A tryptophan lying close to a pair of cysteines was the most distinctive residue of this site on a cell wall hydrolase from Alphaproteobacteria. A 63-residue minibinder was modified against it, each step starting from the running best. All structures and binding outcomes were computed, and none was tested experimentally.

Target sequence: MMFEPAHVLAAALALSSAGLENRHDPADVACLALNVYHEARGESVTGQAAVAHVTLNRVRNPRFPDSVCAVVTQQARGVCQFSWVCNDPGQPRNRTALKRAYQVAVDTLAGRRADPTNGATYFFSRRIPTPDWARRMRETTAIDNHRFFRQG

Starting binder: MKKKIVFNFDFPFKDKKSKIIVLKNMKQFLKFLLEDSKDNPEIREELIEQLEQVEEELKEDIK

In silico complex, binder last:
């Protein structure tokens, strides 16, 4: 994938137009992109698309909130589902990674990136011990430094 | 005076703290895009309007 300024600006304009007709709300696009940035900025494009799809799979699942920003900011039992939201991450400082995350978010919302997770709604980093919740779920795939899971 | 893009900040943020964190992050992205758009006045004008909306929403939420 080649990152050119014109392509990034075209994606930003599409994001900016999202509320006019059948487009996505710009805030939801930002929430998706920020979730990808904070959770996966060091992963491959496929790993970033995987995190984006987990987020969207939750939006489409009635067990979760029905908007991207609500999913990204969701707390369960007082714990943020995506820890960067509860822990002050500071302002994003990696310009290239942030632009890539926005491009991945836009591409995913537009349907241009297939779901590599087979419908996963959970993931965790391979760098941490397996969480207890993962034992109750079906692992669907592993991509880069994440393992992906779905219920049932 | 075309209102092409209006951010909808009424959708369900669970709390104001999370909204503020997201808006601060979005503000930084818009600033990066402005830096990249020096050669395109139409894109710059649009980005400036978006940045103003985000900044105004932040002022309301921080109050």
């Amino acid at each position: 994938m080649m990152f050119e300024p014109a392509h990034v600006l075209a994606a930003a304009l599409a994001l900016s137009s999202a509320g006019l007709e059948n487009r996505h709300d710009p805030a939801d696009v930002a929430c998706l992109a920020l979730n990808v940035y904070h959770e996966a900025r060091g992963e491959s494009v496929t790993g970033q698309a995987a995190v984006a799809h987990v987020t969207l799979n939750r939006v489409r699942n009635p067990r979760f909130p029905d908007s991207v920003c609500a999913v990204v900011t969701q707390q369960a039992r007082g714990v943020c589902q995506f820890s960067w939201v509860c822990n002050d991450p500071g302002q994003p400082r990696n310009r290239t990674a942030l632009k890539r995350a926005y491009q991945v978010a836009v591409d995913t919302l537009a349907g241009r990136r297939a779901d590599p997770t087979n419908g996963a709604t959970y993931f965790f980093s391979r760098r941490i011990p397996t969480p207890d919740w993962a034992r109750r779920m079906r692992e669907t795939t592993a991509i880069d430094n994440h393992r992906f899971f779905r219920q049932g | 005076m075309k209102k092409k893009i209006v951010f909808n900040f009424d959708f369900p943020f669970k709390d104001k703290k999370s909204k503020i964190i997201v808006l601060k992050n979005m503000k930084q992205f818009l600033k990066f895009l402005l830096e990249d758009s020096k050669d395109n006045p139409e894109i710059r004008e649009e980005l400036i309007e978006q940045l103003e909306q985000v900044e105004e929403e932040l002022k309301e939420d921080i109050k």

The binder's N-terminal loop initially lay along target Pro26, Cys69, Ala70 and Thr73. Its first helix ran from target Trp84, past Leu34 and His38, to Arg95, Leu98, Lys99 and Tyr102.

## Step 1: K17L

The modeled complex suggested that K17L loosened binding relative to the running best. Binder Lys17, in the first helix, had only grazed target Cys86, yet the leucine variant had no reliable pose. So marginal a contact did not explain the loss.

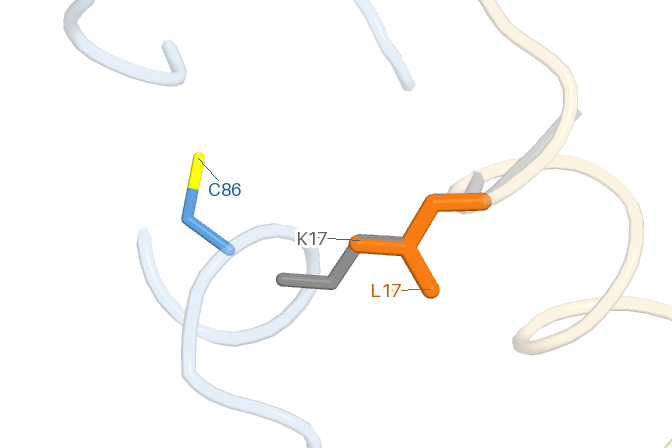
K17L beside target Cys86, with the old side chain gray, the new one orange and target residues blue. In every panel, a dashed line is a polar contact in that particular model; the text follows the consensus of the predictions, so the two can differ.

## Step 2: F13A/D36L

Carrying F13A/D36L, the binder was greatly impaired in predicted binding. Its loop residue Phe13 had rested on target Thr73, and its helical Asp36 had formed salt bridges with target Arg95 and Lys99. Alanine lacks the ring and leucine the charge, but with no dependable pose, neither could be singled out.

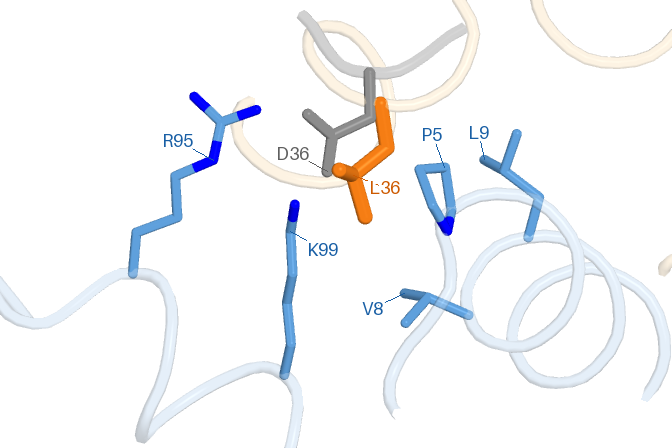
D36L, overlaid on the earlier pose, near target Arg95 and Lys99.

## Step 3: N25M

Benchmarked against the running best, the N25M variant ranked far lower for predicted binding and could not be placed with confidence. Binder Asn25, midway along the first helix, had packed against target Leu34 and Pro92 while hydrogen bonding to His38. Methionine has no amide, so the loss of that polar pairing was a likely cause.

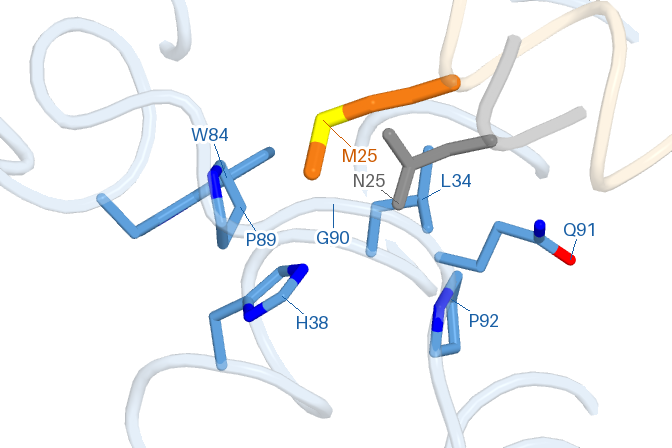
N25M among target Leu34, His38, Trp84 and Pro92.

## Step 4: I21W

Modeling indicated that I21W weakened binding sharply, leaving no convincing pose. Binder Ile21, a helical turn before Asn25, had brushed target Trp84, Val85 and Pro89. The large, rigid indole may have been too bulky for that space.

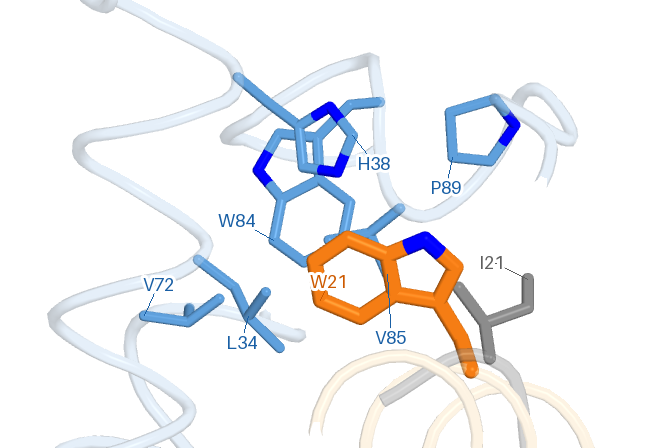
I21W, overlaid on the earlier pose, near target Trp84, Val85 and Pro89.

## Step 5: F7Y/K14R/F29Q

With F7Y/K14R/F29Q, predicted binding fell far below that of the running best, and the pose became uncertain. Binder Phe7 had covered target Pro26, and binder Phe29 had lain against target Leu98 and Tyr102; the loop lysine had no steady partner. Adding polarity at both hydrophobic contacts plausibly did the harm, although the replacements were not separated.

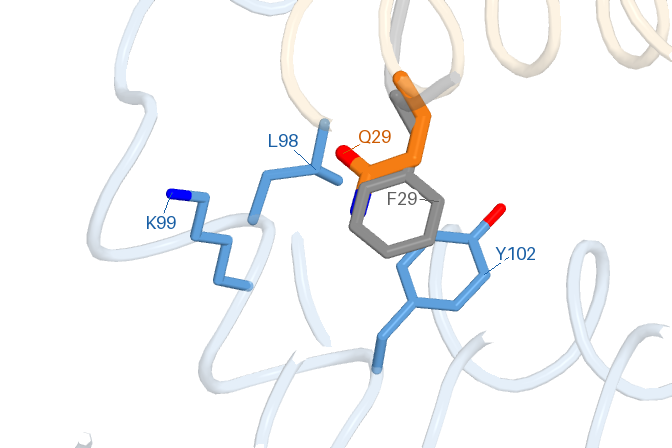
F29Q, overlaid on the earlier pose, near target Leu98, Lys99 and Tyr102.

## Step 6: I21F/V22L/E35T

The I21F/V22L/E35T variant ranked about level with the running best for predicted binding. In the first helix, Phe21 packed along the target from Cys86 to Pro89, and Leu22 added target Cys31 to the valine's contact with Trp84. Binder Thr35, however, gave up the glutamate's salt bridge to target Arg95. Packing gains may have offset that loss, and the starting design remained the running best.

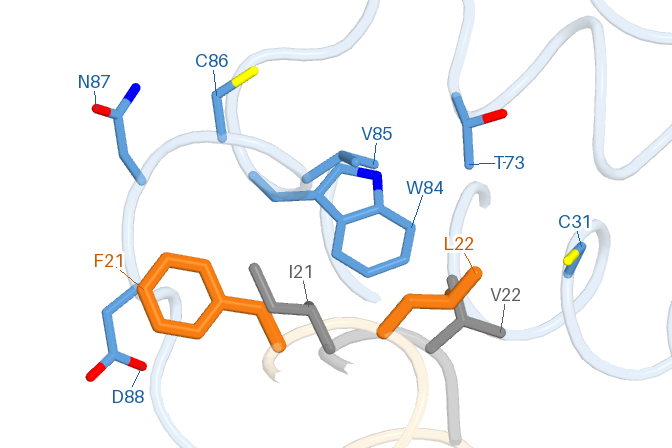
I21F/V22L near target Cys31, Trp84, Cys86 and Asp88.

## Step 7: K3L/K4V/S37I

According to the model, K3L/K4V/S37I loosened binding, and no trustworthy pose emerged. All three replacements put hydrophobic side chains at binder loop positions that had made no steady contact with the target. The contacts therefore offered no explanation.

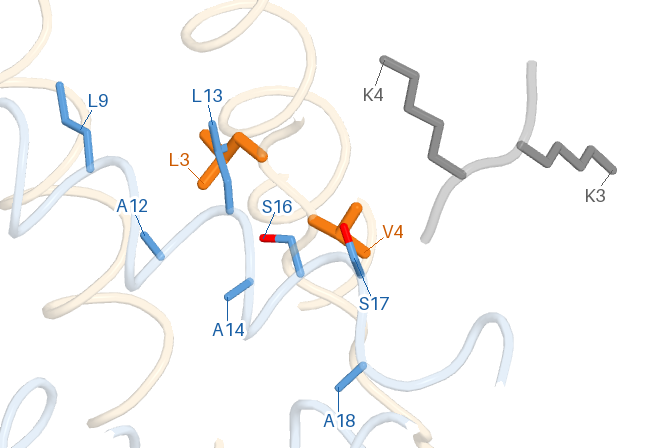
K3L/K4V, overlaid on the earlier pose, near target Leu9, Leu13 and Ser16.

## Step 8: Q28G

Carrying Q28G, the binder was improved in predicted binding and became the running best. Its Gln28 had pressed on target Pro92, whereas glycine only skimmed Gln91 and Pro92. The pose shifted, bringing binder Ile21 onto target Val85 and Cys86, and binder Phe32 onto target Lys99. Glycine usually destabilizes a helix, but here removing a side chain apparently let the helix seat better.

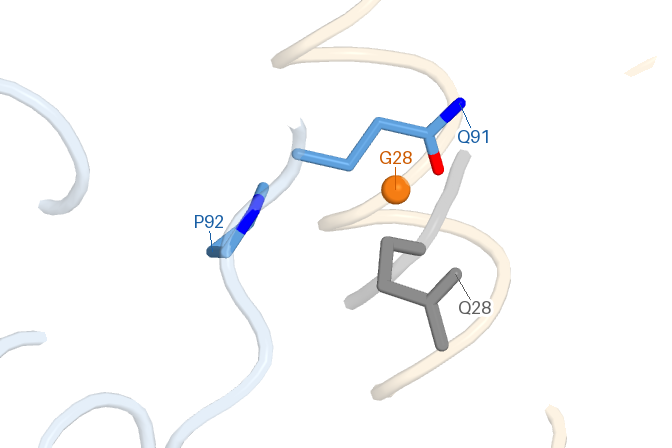
Q28G facing target Gln91 and Pro92.

## Step 9: F29L/I43A

Against the new running best, F29L/I43A ranked higher for predicted binding and was carried forward. Binder Leu29 kept the ring's contacts with target Ala30, Leu34 and Leu98 but relinquished Ala33 and Tyr102. Ala43, in the second helix, barely reached target Ala14, where isoleucine had had no steady partner.

Elsewhere, binder Lys14 settled on target Cys80 and Cys86, and the backbone of binder Pro12 hydrogen bonded to target Thr73, while binder Asp15 lost its bond to target Gln75. Smaller side chains may have permitted this adjustment, though neither replacement was tried alone.

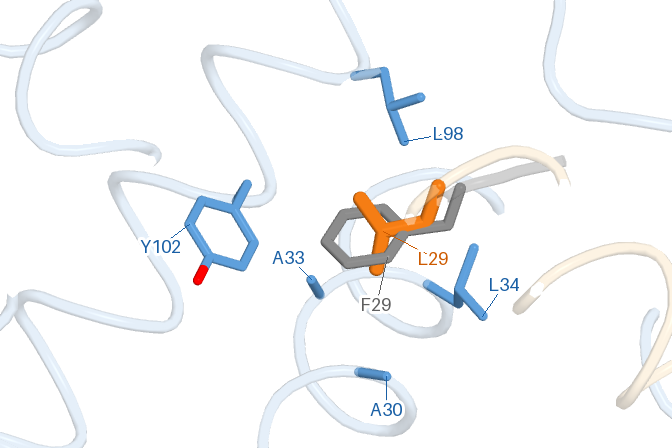
F29L among target Ala30, Ala33, Leu34, Leu98 and Tyr102.

## Step 10: F11Y/L29F/E35S

The modeled complex suggested that F11Y/L29F/E35S weakened binding. Binder Tyr11 held target Ala70 but lost Cys69 and Thr73, and binder Ser35 reduced the salt bridge with target Arg95 to a hydrogen bond. Restored Phe29 regained target Ala33 and Tyr102, yet the pose shifted and binder Lys14 left both target cysteines. This partial reversal of step 9 was consistent with leucine fitting better, without proving it.

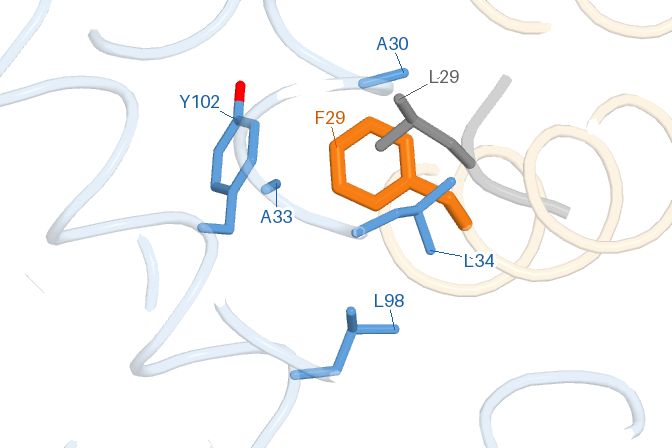
L29F among target Ala30, Ala33, Leu34, Leu98 and Tyr102.

## Step 11: F7L/V22S

With F7L/V22S, the binder was severely impaired in predicted binding and lacked a credible pose. Its Phe7 had packed against target Pro26 and Ala27, and its Val22 against target Trp84 and Val85. A small, polar serine seemed ill suited to that hydrophobic surface, although the leucine could also have contributed.

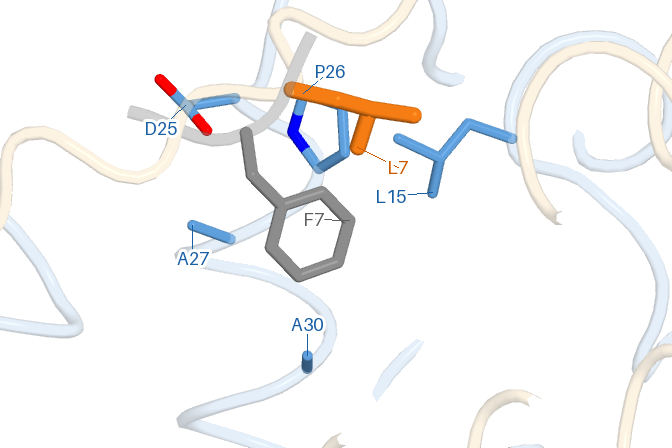
F7L, overlaid on the earlier pose, near target Pro26 and Ala27.

## Step 12: V6P/F7M/N25Q

The V6P/F7M/N25Q variant ranked above the running best for predicted binding and replaced it. In the binder's loop, Pro6 grazed target Asp25 and Pro26 as valine had, and Met7 preserved the packing on Pro26 and Ala27. Binder Gln25 kept the asparagine's contacts, including the hydrogen bond to target His38, while reaching Pro89 and bonding to the Gly90 backbone. Binder Ile21 and Val22 both left target Trp84. The longer amide was an attractive explanation for the gain, but its effect was not isolated.

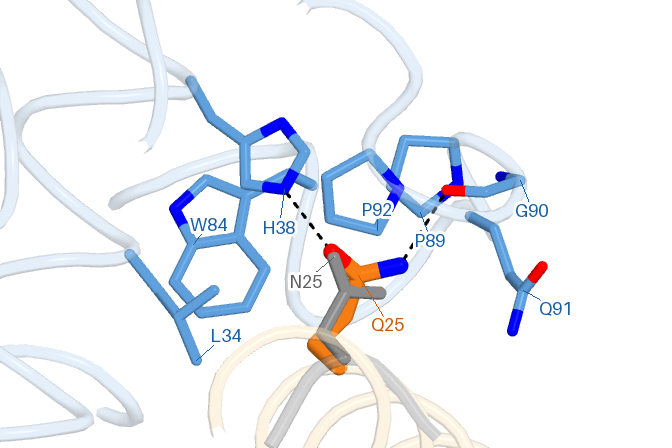
N25Q among target His38, Trp84, Pro89 and Gly90.

## Step 13: K14A/R44N

Modeling indicated that K14A/R44N greatly loosened binding. Binder Lys14 had by now lain along target Gln75, Gly78, Cys80 and Cys86, hydrogen bonding to the Gly78 backbone. Alanine scarcely reached Thr73 and Gln75. The pose shifted, and the binder loop lost its backbone bonds to target Asp25 and Thr73. Because binder position 44 had no steady contact in either form, truncating the lysine was the likelier cause.

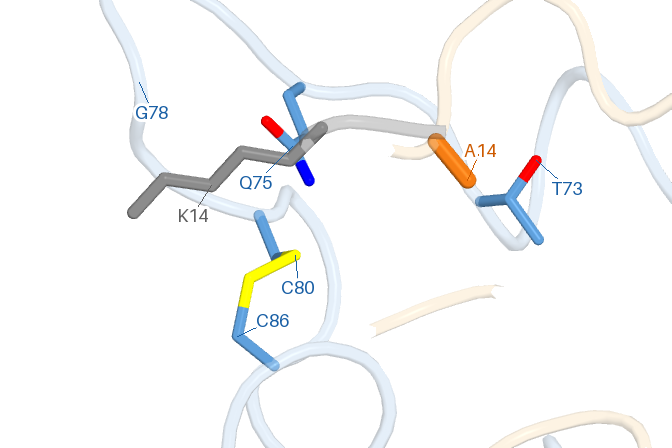
K14A near target Gln75, Gly78, Cys80 and Cys86.

## Step 14: K14E/Q25K

Carrying K14E/Q25K, the binder was impaired in predicted binding. Its Glu14 made only glancing contact with target Gln75. Its Lys25 gained a salt bridge to target Asp88 and kept the Gly90 bond, but lost His38 and Pro92. The new charge pair apparently could not compensate for the contacts surrendered at the two positions.

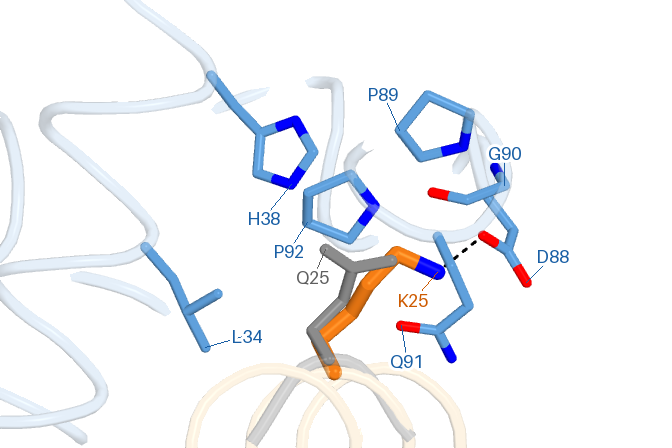
Q25K near target His38, Asp88, Gly90 and Pro92.

## Step 15: F13G/N40D/L47H

Benchmarked against the running best, F13G/N40D/L47H ranked about equally for predicted binding and was not retained. Binder Gly13 lost the ring's contact with target Thr73, and binder position 40 still had no steady partner. In the second helix, His47 packed on target Ala14 and hydrogen bonded to the Leu13 backbone, where leucine had made only faint contacts. These and new contacts at the binder's N-terminus may have balanced the losses.

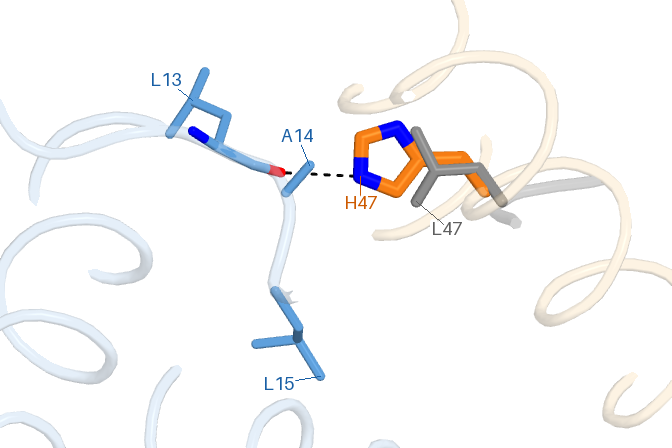
L47H beside target Leu13, Ala14 and Leu15.

## Step 16: F13G/E46Q/L47H

The model suggested that F13G/E46Q/L47H left binding essentially unchanged, and the running best stood. Binder Gln46 traded the glutamate's hydrogen bonds to target Ser16 and Ser17 for packing on Ala14 and Leu15 and a bond to the Leu15 backbone. Binder His47 touched the target only lightly, and Gly13 again had no steady contact. Phe13 thus appeared dispensable, at least in these combinations.

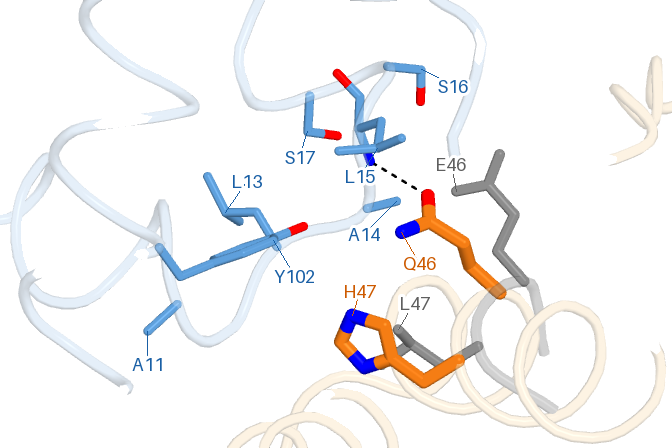
E46Q/L47H near target Ala14, Leu15, Ser16 and Ser17.

## Step 17: V22Y/L29I/E46W

With V22Y/L29I/E46W, predicted binding was greatly impaired. Binder Tyr22 met target Cys31 instead of Val85, and Ile29 added target Tyr102 to the leucine's contacts. Binder Trp46 lay on target Ala14 and Pro26, abandoning the serine hydrogen bonds. The pose shifted, and the binder loop lost its bonds to target Thr73 and Gly78, perhaps displaced by the added aromatic bulk.

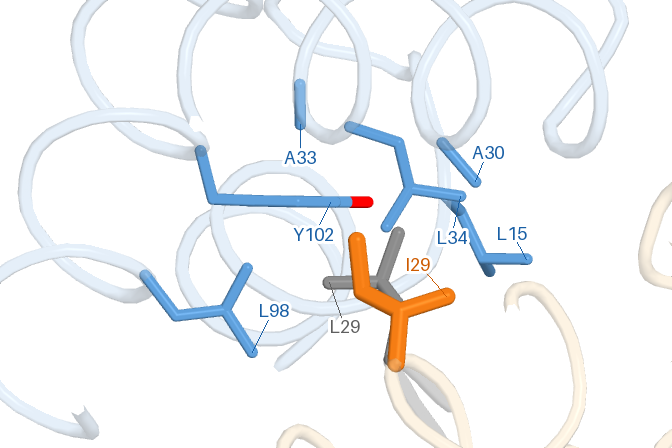
L29I among target Ala30, Leu34, Leu98 and Tyr102.

## What the target favored

The best design came from step 12 and carried V6P/F7M/N25Q/Q28G/F29L/I43A. Its interface was modeled with confidence, and its predicted binding was far better than that of the starting design.

Final binder: MKKKIPMNFDFPFKDKKSKIIVLKQMKGLLKFLLEDSKDNPEAREELIEQLEQVEEELKEDIK

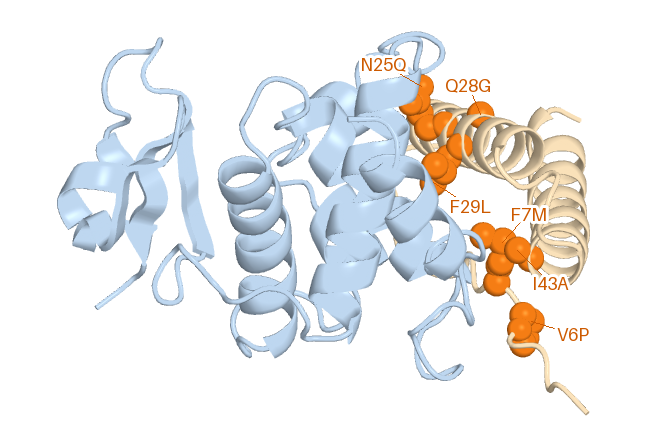
The final complex, with the target pale blue, the binder pale orange and side chains that differ from the start shown as orange spheres.

The predictions favored a first helix with an amide at binder position 25, able to hydrogen bond to target His38 and, as glutamine, to the Gly90 backbone. Glycine suited position 28, opposite target Pro92. Moderately sized hydrophobic residues served at 21 and 22, against target Val85, and at 29, against Ala30, Leu34 and Leu98. Binder Phe32 and the acidic residues at 35 and 36 complemented target Arg95 and Lys99.

In the binder's loop, the best design used methionine at 7 on target Pro26, phenylalanine at 11 on Cys69, Ala70 and Thr73, and a long lysine at 14 reaching Gly78 and Cys80. Positions 13 and 47 appeared more permissive.

The clearest predicted liabilities were methionine at binder position 25 and tryptophan at 21. On the weaker evidence of combined replacements, the predictions also argued against alanine or glutamate at 14, serine or tyrosine at 22, and glutamine at 29.